# Design review: a minibinder for a YD repeat-containing protein

The target was a YD repeat-containing protein from Prevotellaceae.

Target sequence, possibly a single domain: MKKLTMMIAALAMAMTMQAQTKFHDVEANEAKGAVKSISMTMMGMPRNTTFTQDGKMQQDGLTDVKYDENGYIQSAKMSMQGQEADVKFAWEDGKLVKQTINAMGQEIVQAFVYDENGLVKTQKMNMMGQDVEIPLTDYKFDDKGNWISRKMSMMGQEMEITRTITYYE

Starting binder: GARELLEAFLPEGTEFQNKFARFLYGLYEFFAEKYPEYSGIADEVFKELLEELKTLNSNNAIPWGIYLHAKFIKLFKEKVKAYEESN

Predicted starting complex, target first:
């Protein structure tokens, strides 16, 4: 009993250590694993976001990044076409549940609703005091289980969102 | 109207531009349906941002949805305020 209990605990610790990084910016980008970069797959365009091996994101225009003691991003500044936005991040159970973005004097609140498998099924956006629900459907995944294609439905219009993900060995 | 402008844009647009043109059209539809008394203003905002989209450079691989969304709201509010002040 003691030996089996210790063996189960050691396995759990090893799996936990293998799955965890110091920073959780990969998870902030709806991904998991040893992600090296995430980019929009638009005509072979440059990468949008790269990650260090300890899970810290780097992207052009992202500055003044602040983390909590557990490595979850809490705030950042983002440059968009020469305009600066302030972004705040809210987390529940290791999942990003809300972004509050202040840009050009406008507050945009995005909330993320997860299905039972940890996949975002709905985005909610606050638009001039009203919440708009945006379903996310038709997910396609790469071999690591990260989505690389999905559809966003807004006001009866579907838009396909794609991304390319690279990994550390 | 806005639909006709979108339909004229799509054949000439890149895949990247067309993705965001459809996003902008969705914003237009939301504002025009929710605020029908300002649907003409929503048309104006859509037209202006659709023109800006033609100059959008995808090399900056930054999520332009936030930029276009915030700017749509900003322009819509500004035009509504100007309209109300003139009536």
């Amino acid at each position: 009993m003691k030996k089996l209990t210790m063996m189960i605990a050691a396995l759990a610790m090893a799996m936990t250590m293998q799955a965890q990084t110091k920073f959780h910016d990969v998870e902030a980008n709806e991904a998991k694993g040893a992600v090296k970069s995430i980019s929009m797959t638009m005509m072979g365009m440059p990468r949008n976001t790269t990650f260090t091996q300890d899970g810290k994101m780097q992207q052009d225009g992202l500055t003044d990044v602040k983390y909590d003691e557990n490595g979850y991003i809490q705030s950042a500044k983002m440059s968009m076409q020469g305009q600066e936005a302030d972004v705040k991040f809210a987390w529940e159970d290791g999942k990003l549940v809300k972004q509050t973005i202040n840009a050009m004097g406008q507050e945009i609140v995005q909330a993320f609703v997860y299905d039972e498998n940890g996949l975002v099924k709905t985005q909610k956006m606050n638009m001039m005091g009203q919440d708009v629900e945006i379903p996310l459907t038709d997910y396609k995944f790469d071999d690591k289980g990260n989505w690389i294609s999905r559809k966003m439905s807004m006001m009866g219009q579907e838009m396909e969102i794609t991304r390319t993900i690279t990994y550390y060995e | 109207g806005a639909r006709e402008l979108l339909e004229a844009f799509l054949p000439e647009g890149t895949e990247f531009q067309n993705k965001f043109a459809r996003f902008l059209y969705g914003l237009y539809e939301f504002f025009a349906e929710k605020y029908p008394e300002y649907s003409g203003i929503a048309d104006e905002v859509f037209k202006e941002l659709l023109e800006e989209l033609k100059t959008l450079n995808s090399n900056n691989a930054i999520p332009w949805g936030i930029y276009l969304h915030a700017k749509f709201i900003k322009l819509f509010k500004e035009k509504v305020k100007a309209y109300e002040e003139s009536n």

All structures and binding effects described here were predicted by computation, and none was measured.

## Round 1: Phe16Lys + Ile73Met

Phe16Lys + Ile73Met improved predicted binding, and the variant became the parent sequence. In binder helix 2, Phe16 had rested on target Met42, whereas Lys16 only grazed target Met45. In helix 4, the more flexible Met73 kept the contact with target Gln106. The binder's contact with target Gln81 passed from Trp64 to Leu56 and the Asn57 backbone. Neither change was tested alone, so neither could take the credit.

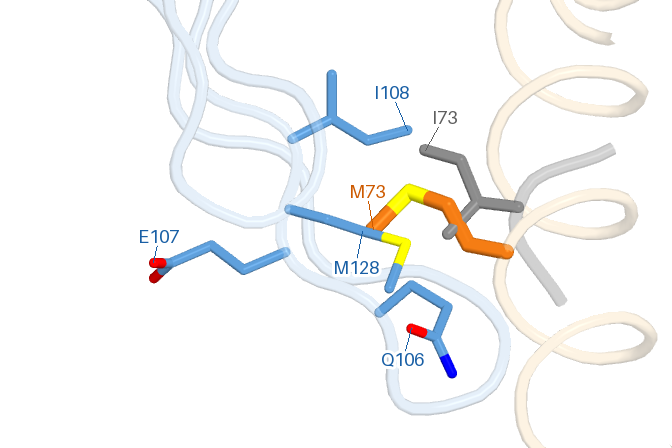
Ile73Met beside target Gln106, Ile108 and Met128, with the old side chain gray, the new one orange and target residues blue. Here and below, any dashes link polar atoms that lie close in one sampled model; a bond that most other predictions lack is treated as absent in the text.

## Round 2: Lys71Gly

For Lys71Gly, the computed consequence was far weaker binding, and the change was dropped. Lys71 in helix 4 had lain against target Met104, and the variant could not be placed reliably. Glycine probably cost both the packing of lysine's long hydrocarbon stem and some helix stability.

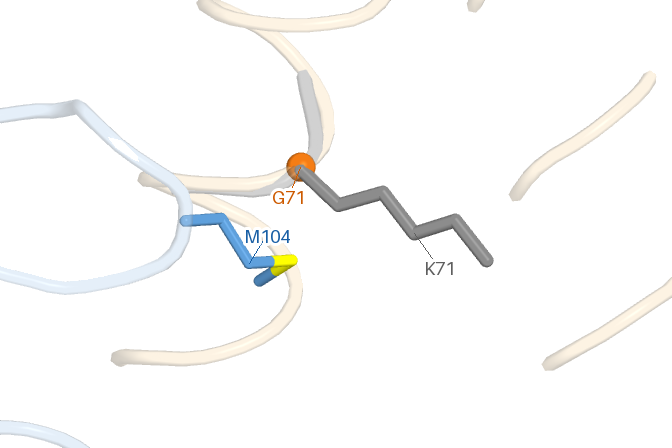
Lys71Gly, laid onto the parent's pose, beside target Met104.

## Round 3: Tyr67Trp

The Tyr67Trp variant lost predicted affinity and was set aside. Tyr67 in helix 4 had sat among target Met80, Gln81 and Met104. No dependable pose emerged with tryptophan, whose larger double ring may have fitted this space poorly.

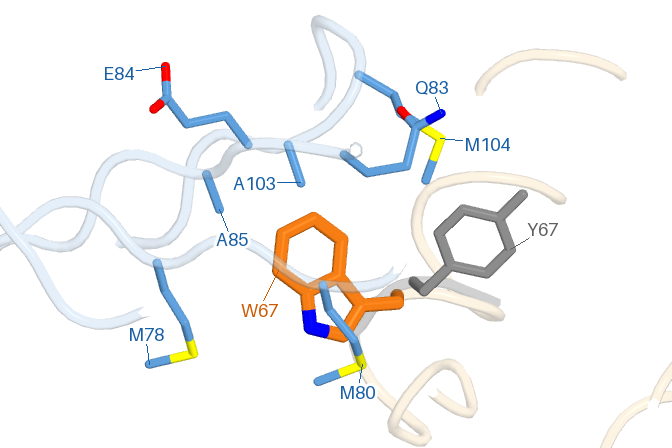
Tyr67Trp with target Met80, Gln83, Ala103 and Met104.

## Round 4: Pro11Ala

With Pro11Ala, the modelled association seemed to hold, and the parent sequence was retained. Neither residue at this helix 1 position touched the target consistently, which fitted the neutral result. Elsewhere, binder Tyr35 gained a hydrogen bond to the backbone of target Met128, without evident benefit.

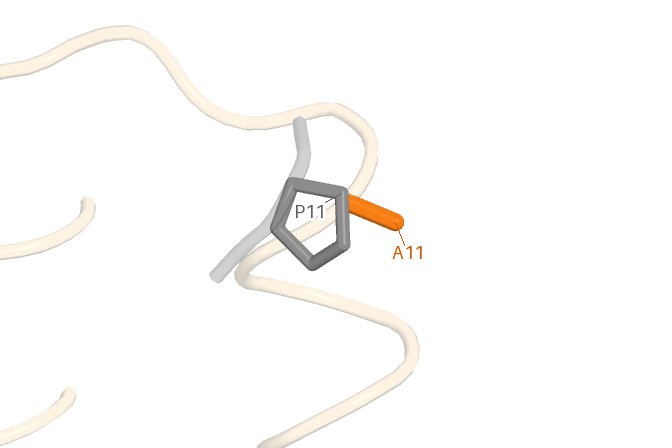
Pro11Ala, with no target residue near enough to draw.

## Round 5: Phe30Tyr

Phe30Tyr reduced predicted binding relative to the parent sequence and was rejected. Phe30 in helix 2 had nestled against target Met127, Val132 and Met155. The variant's placement was uncertain, but a hydroxyl in that nonpolar patch might have shed water without finding a good hydrogen-bond partner.

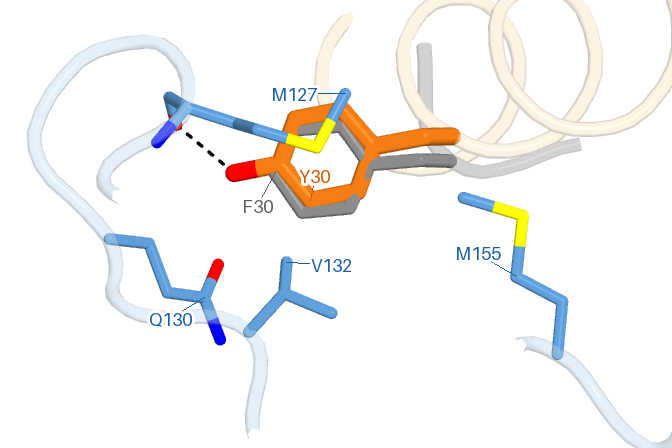
Phe30Tyr with target Met127, Gln130, Val132 and Met155.

## Round 6: Ser58Tyr

For Ser58Tyr, computed binding improved, and the change entered the parent sequence. Serine in this binder loop had scarcely reached target Met45, while tyrosine lay against it. Aromatic rings pair well with methionine, a plausible source of the gain.

Binder Asn60 also met target Pro46, and binder Tyr35 hydrogen-bonded to the target Met128 backbone. Binder Trp64 took back the contact with target Gln81 from Leu56 and Asn57.

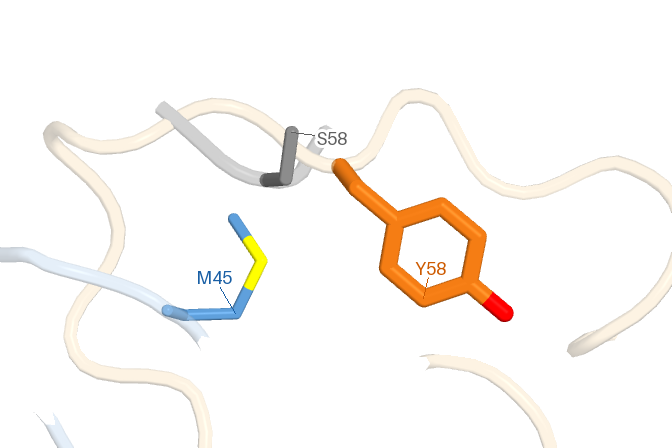
Ser58Tyr beside target Met45.

## Round 7: Asn60Asp

The Asn60Asp variant lost predicted affinity, so the parent sequence stood. This loop residue traded packing against target Pro46 for a hydrogen bond to target Gln81, while binder Lys74 gained contact with target Met104. The new bond may not have repaid the cost of partly burying a charge without a positive partner.

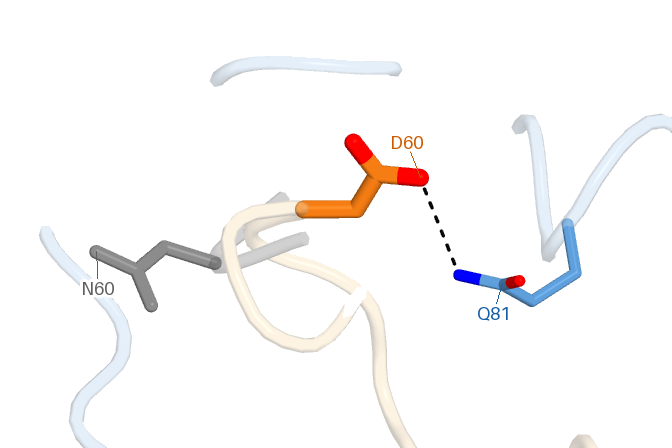
Asn60Asp beside target Gln81, with the parent laid onto the new pose.

## Round 8: Pro63Trp

With Pro63Trp, the modelled association seemed to deteriorate, and proline stayed. Near the start of helix 4, Pro63 had touched target Arg47, Met78 and Met80. Tryptophan kept Met80 but otherwise reached toward target Gln83 and Ala85. Binder residues 60 to 62 also rearranged their contacts, suggesting that the bulky ring displaced a segment that compact proline had suited.

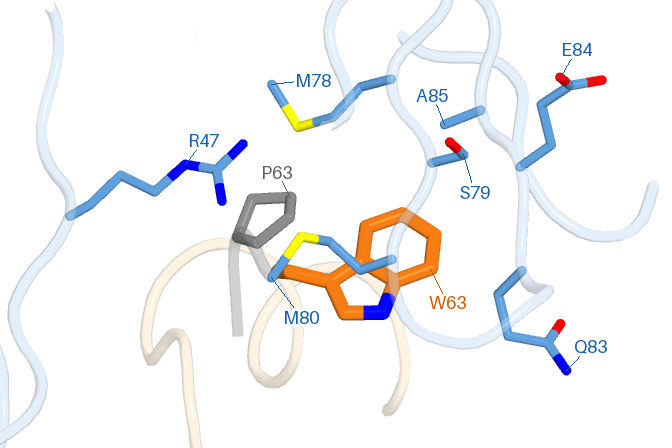
Pro63Trp with target Arg47, Met78, Met80, Gln83 and Ala85.

## Round 9: Tyr67Thr

Tyr67Thr sharply reduced predicted binding and was discarded. Tyrosine had spanned target Met80, Gln81 and Met104, whereas threonine gave no trustworthy pose. Short and branched near the backbone, it probably could not cover that surface. Together with the tryptophan result, this suggested a site suited to tyrosine's size and shape.

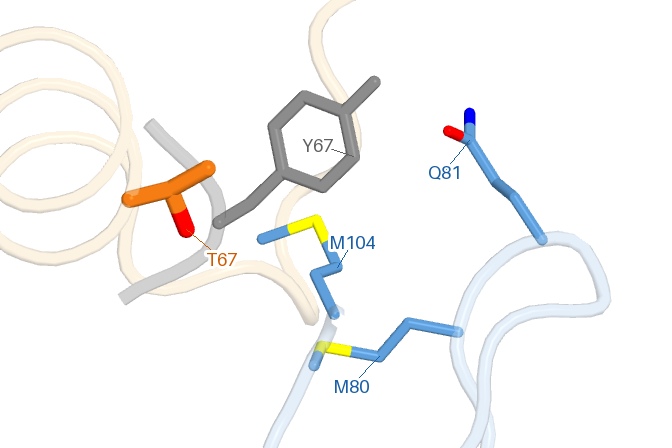
Tyr67Thr with target Met80, Gln81 and Met104.

## Round 10: Phe31Leu

For Phe31Leu, computed binding held, and the parent sequence was left as it was. Phe31 in helix 2 had leaned on target Met128, while leucine found no lasting partner. Binder Met73 also lost touch with target Ile108. Neither contact appeared essential.

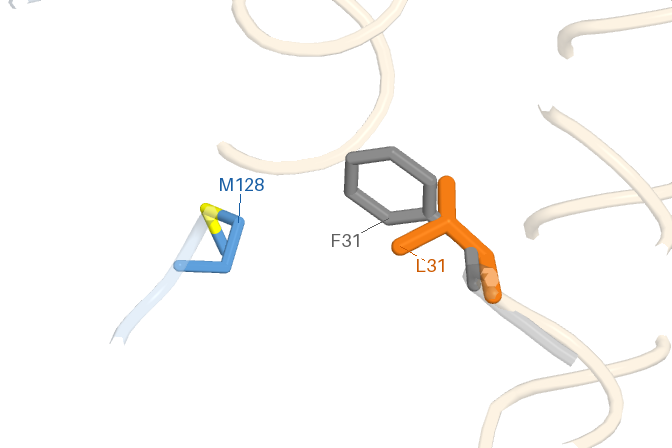
Phe31Leu beside target Met128.

## Round 11: Phe20Gln + Trp64Ile

The Phe20Gln + Trp64Ile variant lost predicted affinity and was not kept. Phe20 in helix 2 had covered target Met43 and Met45, whereas glutamine hydrogen-bonded to the Met43 backbone. In helix 4, position 64 went from touching target Met45 and Gln81 to touching Met43 and Met45. Among other shifts, binder Tyr35 lost its bond to target Met128. Removing both rings from beside the methionines may have hurt, but the effects could not be separated.

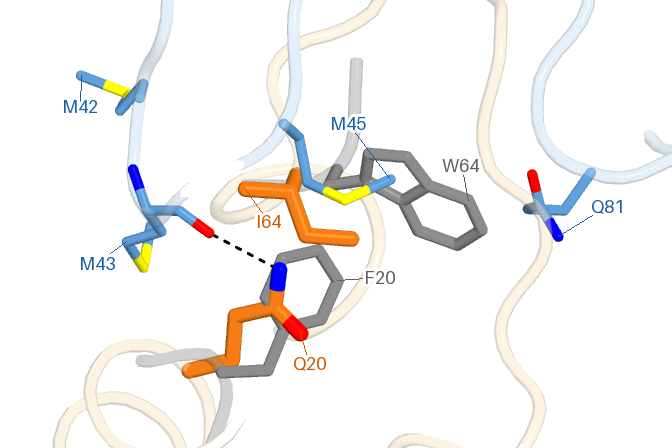
Phe20Gln + Trp64Ile with target Met42, Met43, Met45 and Gln81.

## Round 12: Phe31Trp + Tyr35Met

With Phe31Trp + Tyr35Met, the modelled association seemed to hold, and neither change was adopted. Trp31 extended the contact with target Met128 to Met127 and Gln130. In the following binder loop, Met35 lost tyrosine's hydrogen bond to the target Met128 backbone, while binder His69 parted from target Met125. Gains and losses may have cancelled, or all been small.

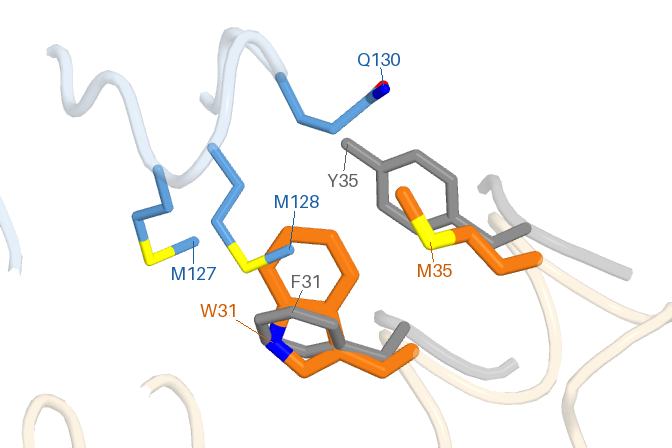
Phe31Trp + Tyr35Met with target Met127, Met128 and Gln130.

## Round 13: Lys71Ile

Lys71Ile greatly reduced predicted binding, and lysine remained. As with glycine, no reliable complex emerged, so a hydrophobic side chain alone did not replace lysine against target Met104. Both substitutes were shorter and less helix-favoring than lysine, and both removed its charge. Any of those differences might have mattered.

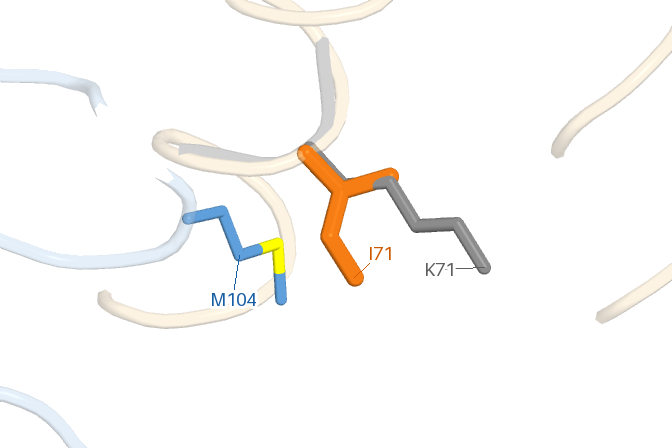
Lys71Ile, laid onto the parent's pose, beside target Met104.

## Round 14: His69Ile

For His69Ile, computed binding improved greatly, and the variant became the parent sequence. His69 in helix 4 had faced target Ile108, Met125 and Met127, and isoleucine kept Ile108 and Met125. The likely benefit was a better chemical match, since this oily patch offered histidine's polar nitrogens little to bond with.

Elsewhere, binder Leu27 reached target Met155 and binder Tyr35 hydrogen-bonded to target Gln130. Binder Asn60 left target Pro46 to bond with Gln81.

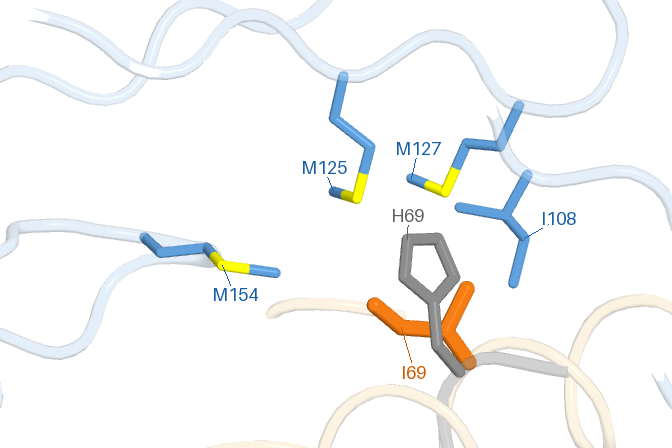
His69Ile with target Ile108, Met125, Met127 and Met154.

## Round 15: Leu27Ile

The Leu27Ile variant kept its predicted affinity but was not carried forward. Both isomers reached from helix 2 to target Met155, whose flexible side chain presumably accommodated either branching pattern.

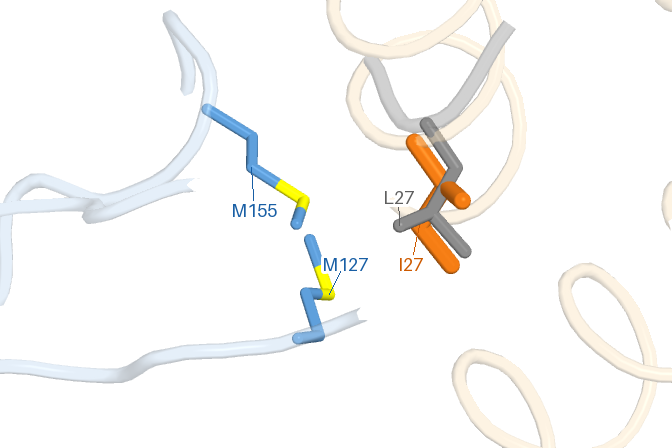
Leu27Ile with target Met127 and Met155.

## Round 16: Gly26His

With Gly26His, the modelled association seemed unchanged, and the parent sequence kept glycine. Gly26 in helix 2 had only brushed target Met155, while histidine rested on target Gln157. Contacts shifted elsewhere too, with binder Tyr35 and Asn60 losing their hydrogen bonds to target Gln130 and Gln81. There was apparently room for a larger residue but no net reward.

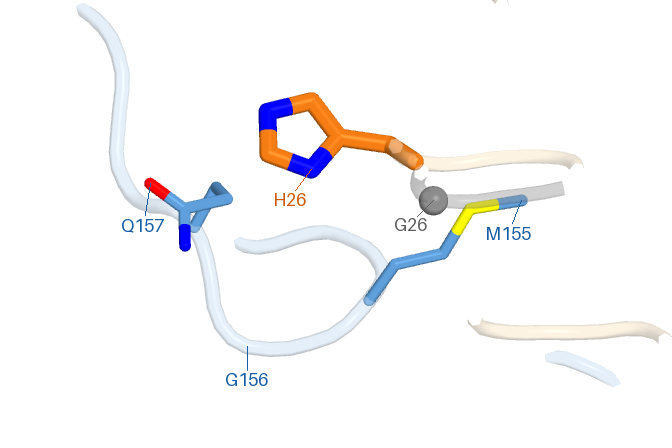
Gly26His with target Met155, Gly156 and Gln157.

## Round 17: Phe20Met

Phe20Met did essentially nothing to predicted binding and was not adopted. Methionine kept the contact with target Met45 and gave up target Met43. A nonpolar side chain without a ring therefore seemed sufficient here.

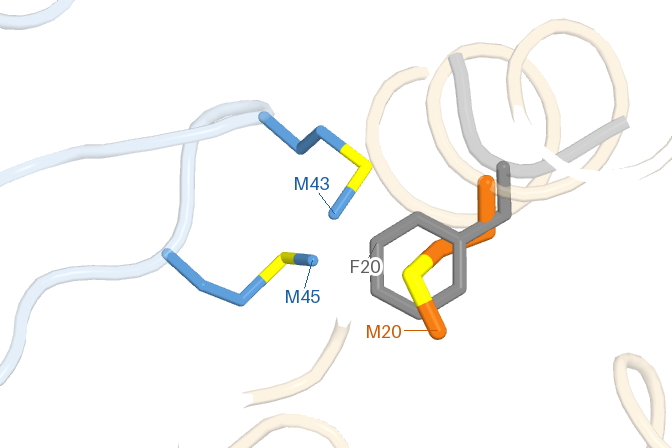
Phe20Met with target Met43 and Met45.

## Round 18: Asn60Asp + Trp64Gly + Gly65Ile

For Asn60Asp + Trp64Gly + Gly65Ile, computed binding improved, and all three changes were kept. Position 60 exchanged its hydrogen bond to target Gln81 for a salt bridge with target Arg47. Trp64 had covered target Met45 and Gln81, whereas Gly64 only skimmed Gln81. Conversely, Gly65 had hardly reached target Met43, while Ile65 settled against Met43 and Met154.

Among other shifts, binder Leu27 and Phe31 gained contact with target Met127, and binder Tyr58 lost target Met45. Asn60Asp alone had lowered predicted affinity in an earlier parent sequence, where it made no salt bridge. Moving bulk from position 64 to 65 may have let it reach Arg47, although no single change could be credited.

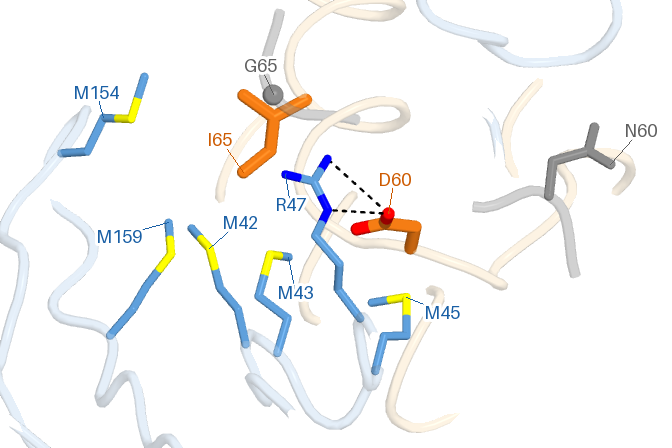
Asn60Asp + Gly65Ile with target Met43, Met45, Arg47 and Met154, the parent laid onto the new pose.

## The resulting design

The best design came from round 18 and was predicted to bind far better than the start, with a confidently modelled interface. It carried Phe16Lys + Ser58Tyr + Asn60Asp + Trp64Gly + Gly65Ile + His69Ile + Ile73Met.

Final binder: GARELLEAFLPEGTEKQNKFARFLYGLYEFFAEKYPEYSGIADEVFKELLEELKTLNYNDAIPGIIYLIAKFMKLFKEKVKAYEESN

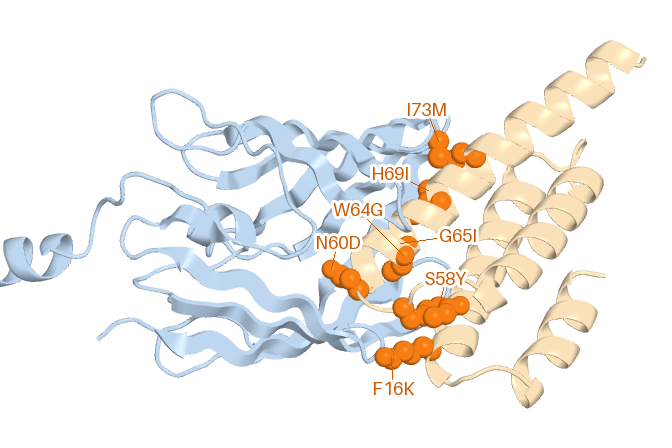
The whole final complex, with the target pale blue, the binder pale orange and side chains that differ from the start as orange spheres.

## What the target wanted from a binder

The predictions favored well-fitted nonpolar side chains on binder helices 2 and 4, set against a methionine-rich target surface. On helix 4, the clearest preferences were isoleucine at 69 against target Ile108 and Met125, tyrosine at 67 across target Met80, Gln81 and Met104, and lysine at 71 along Met104. Compact proline suited position 63, beside target Met78 and Met80.

On helix 2, they favored phenylalanine at 30, against target Met127, Val132 and Met155. Binder positions 20, 27 and 31 tolerated other hydrophobic residues. Tyrosine at loop position 58 helped when introduced, though its contact did not persist. Aspartate at 60 was favored only alongside Gly64 + Ile65, where it paired with target Arg47.

The predictions argued against histidine at 69, a ring hydroxyl at 30, tryptophan at 63 or 67, an unpaired charge at 60, and Phe20Gln + Trp64Ile together. The largest predicted losses came from shortening the binder side chains at 67 and 71.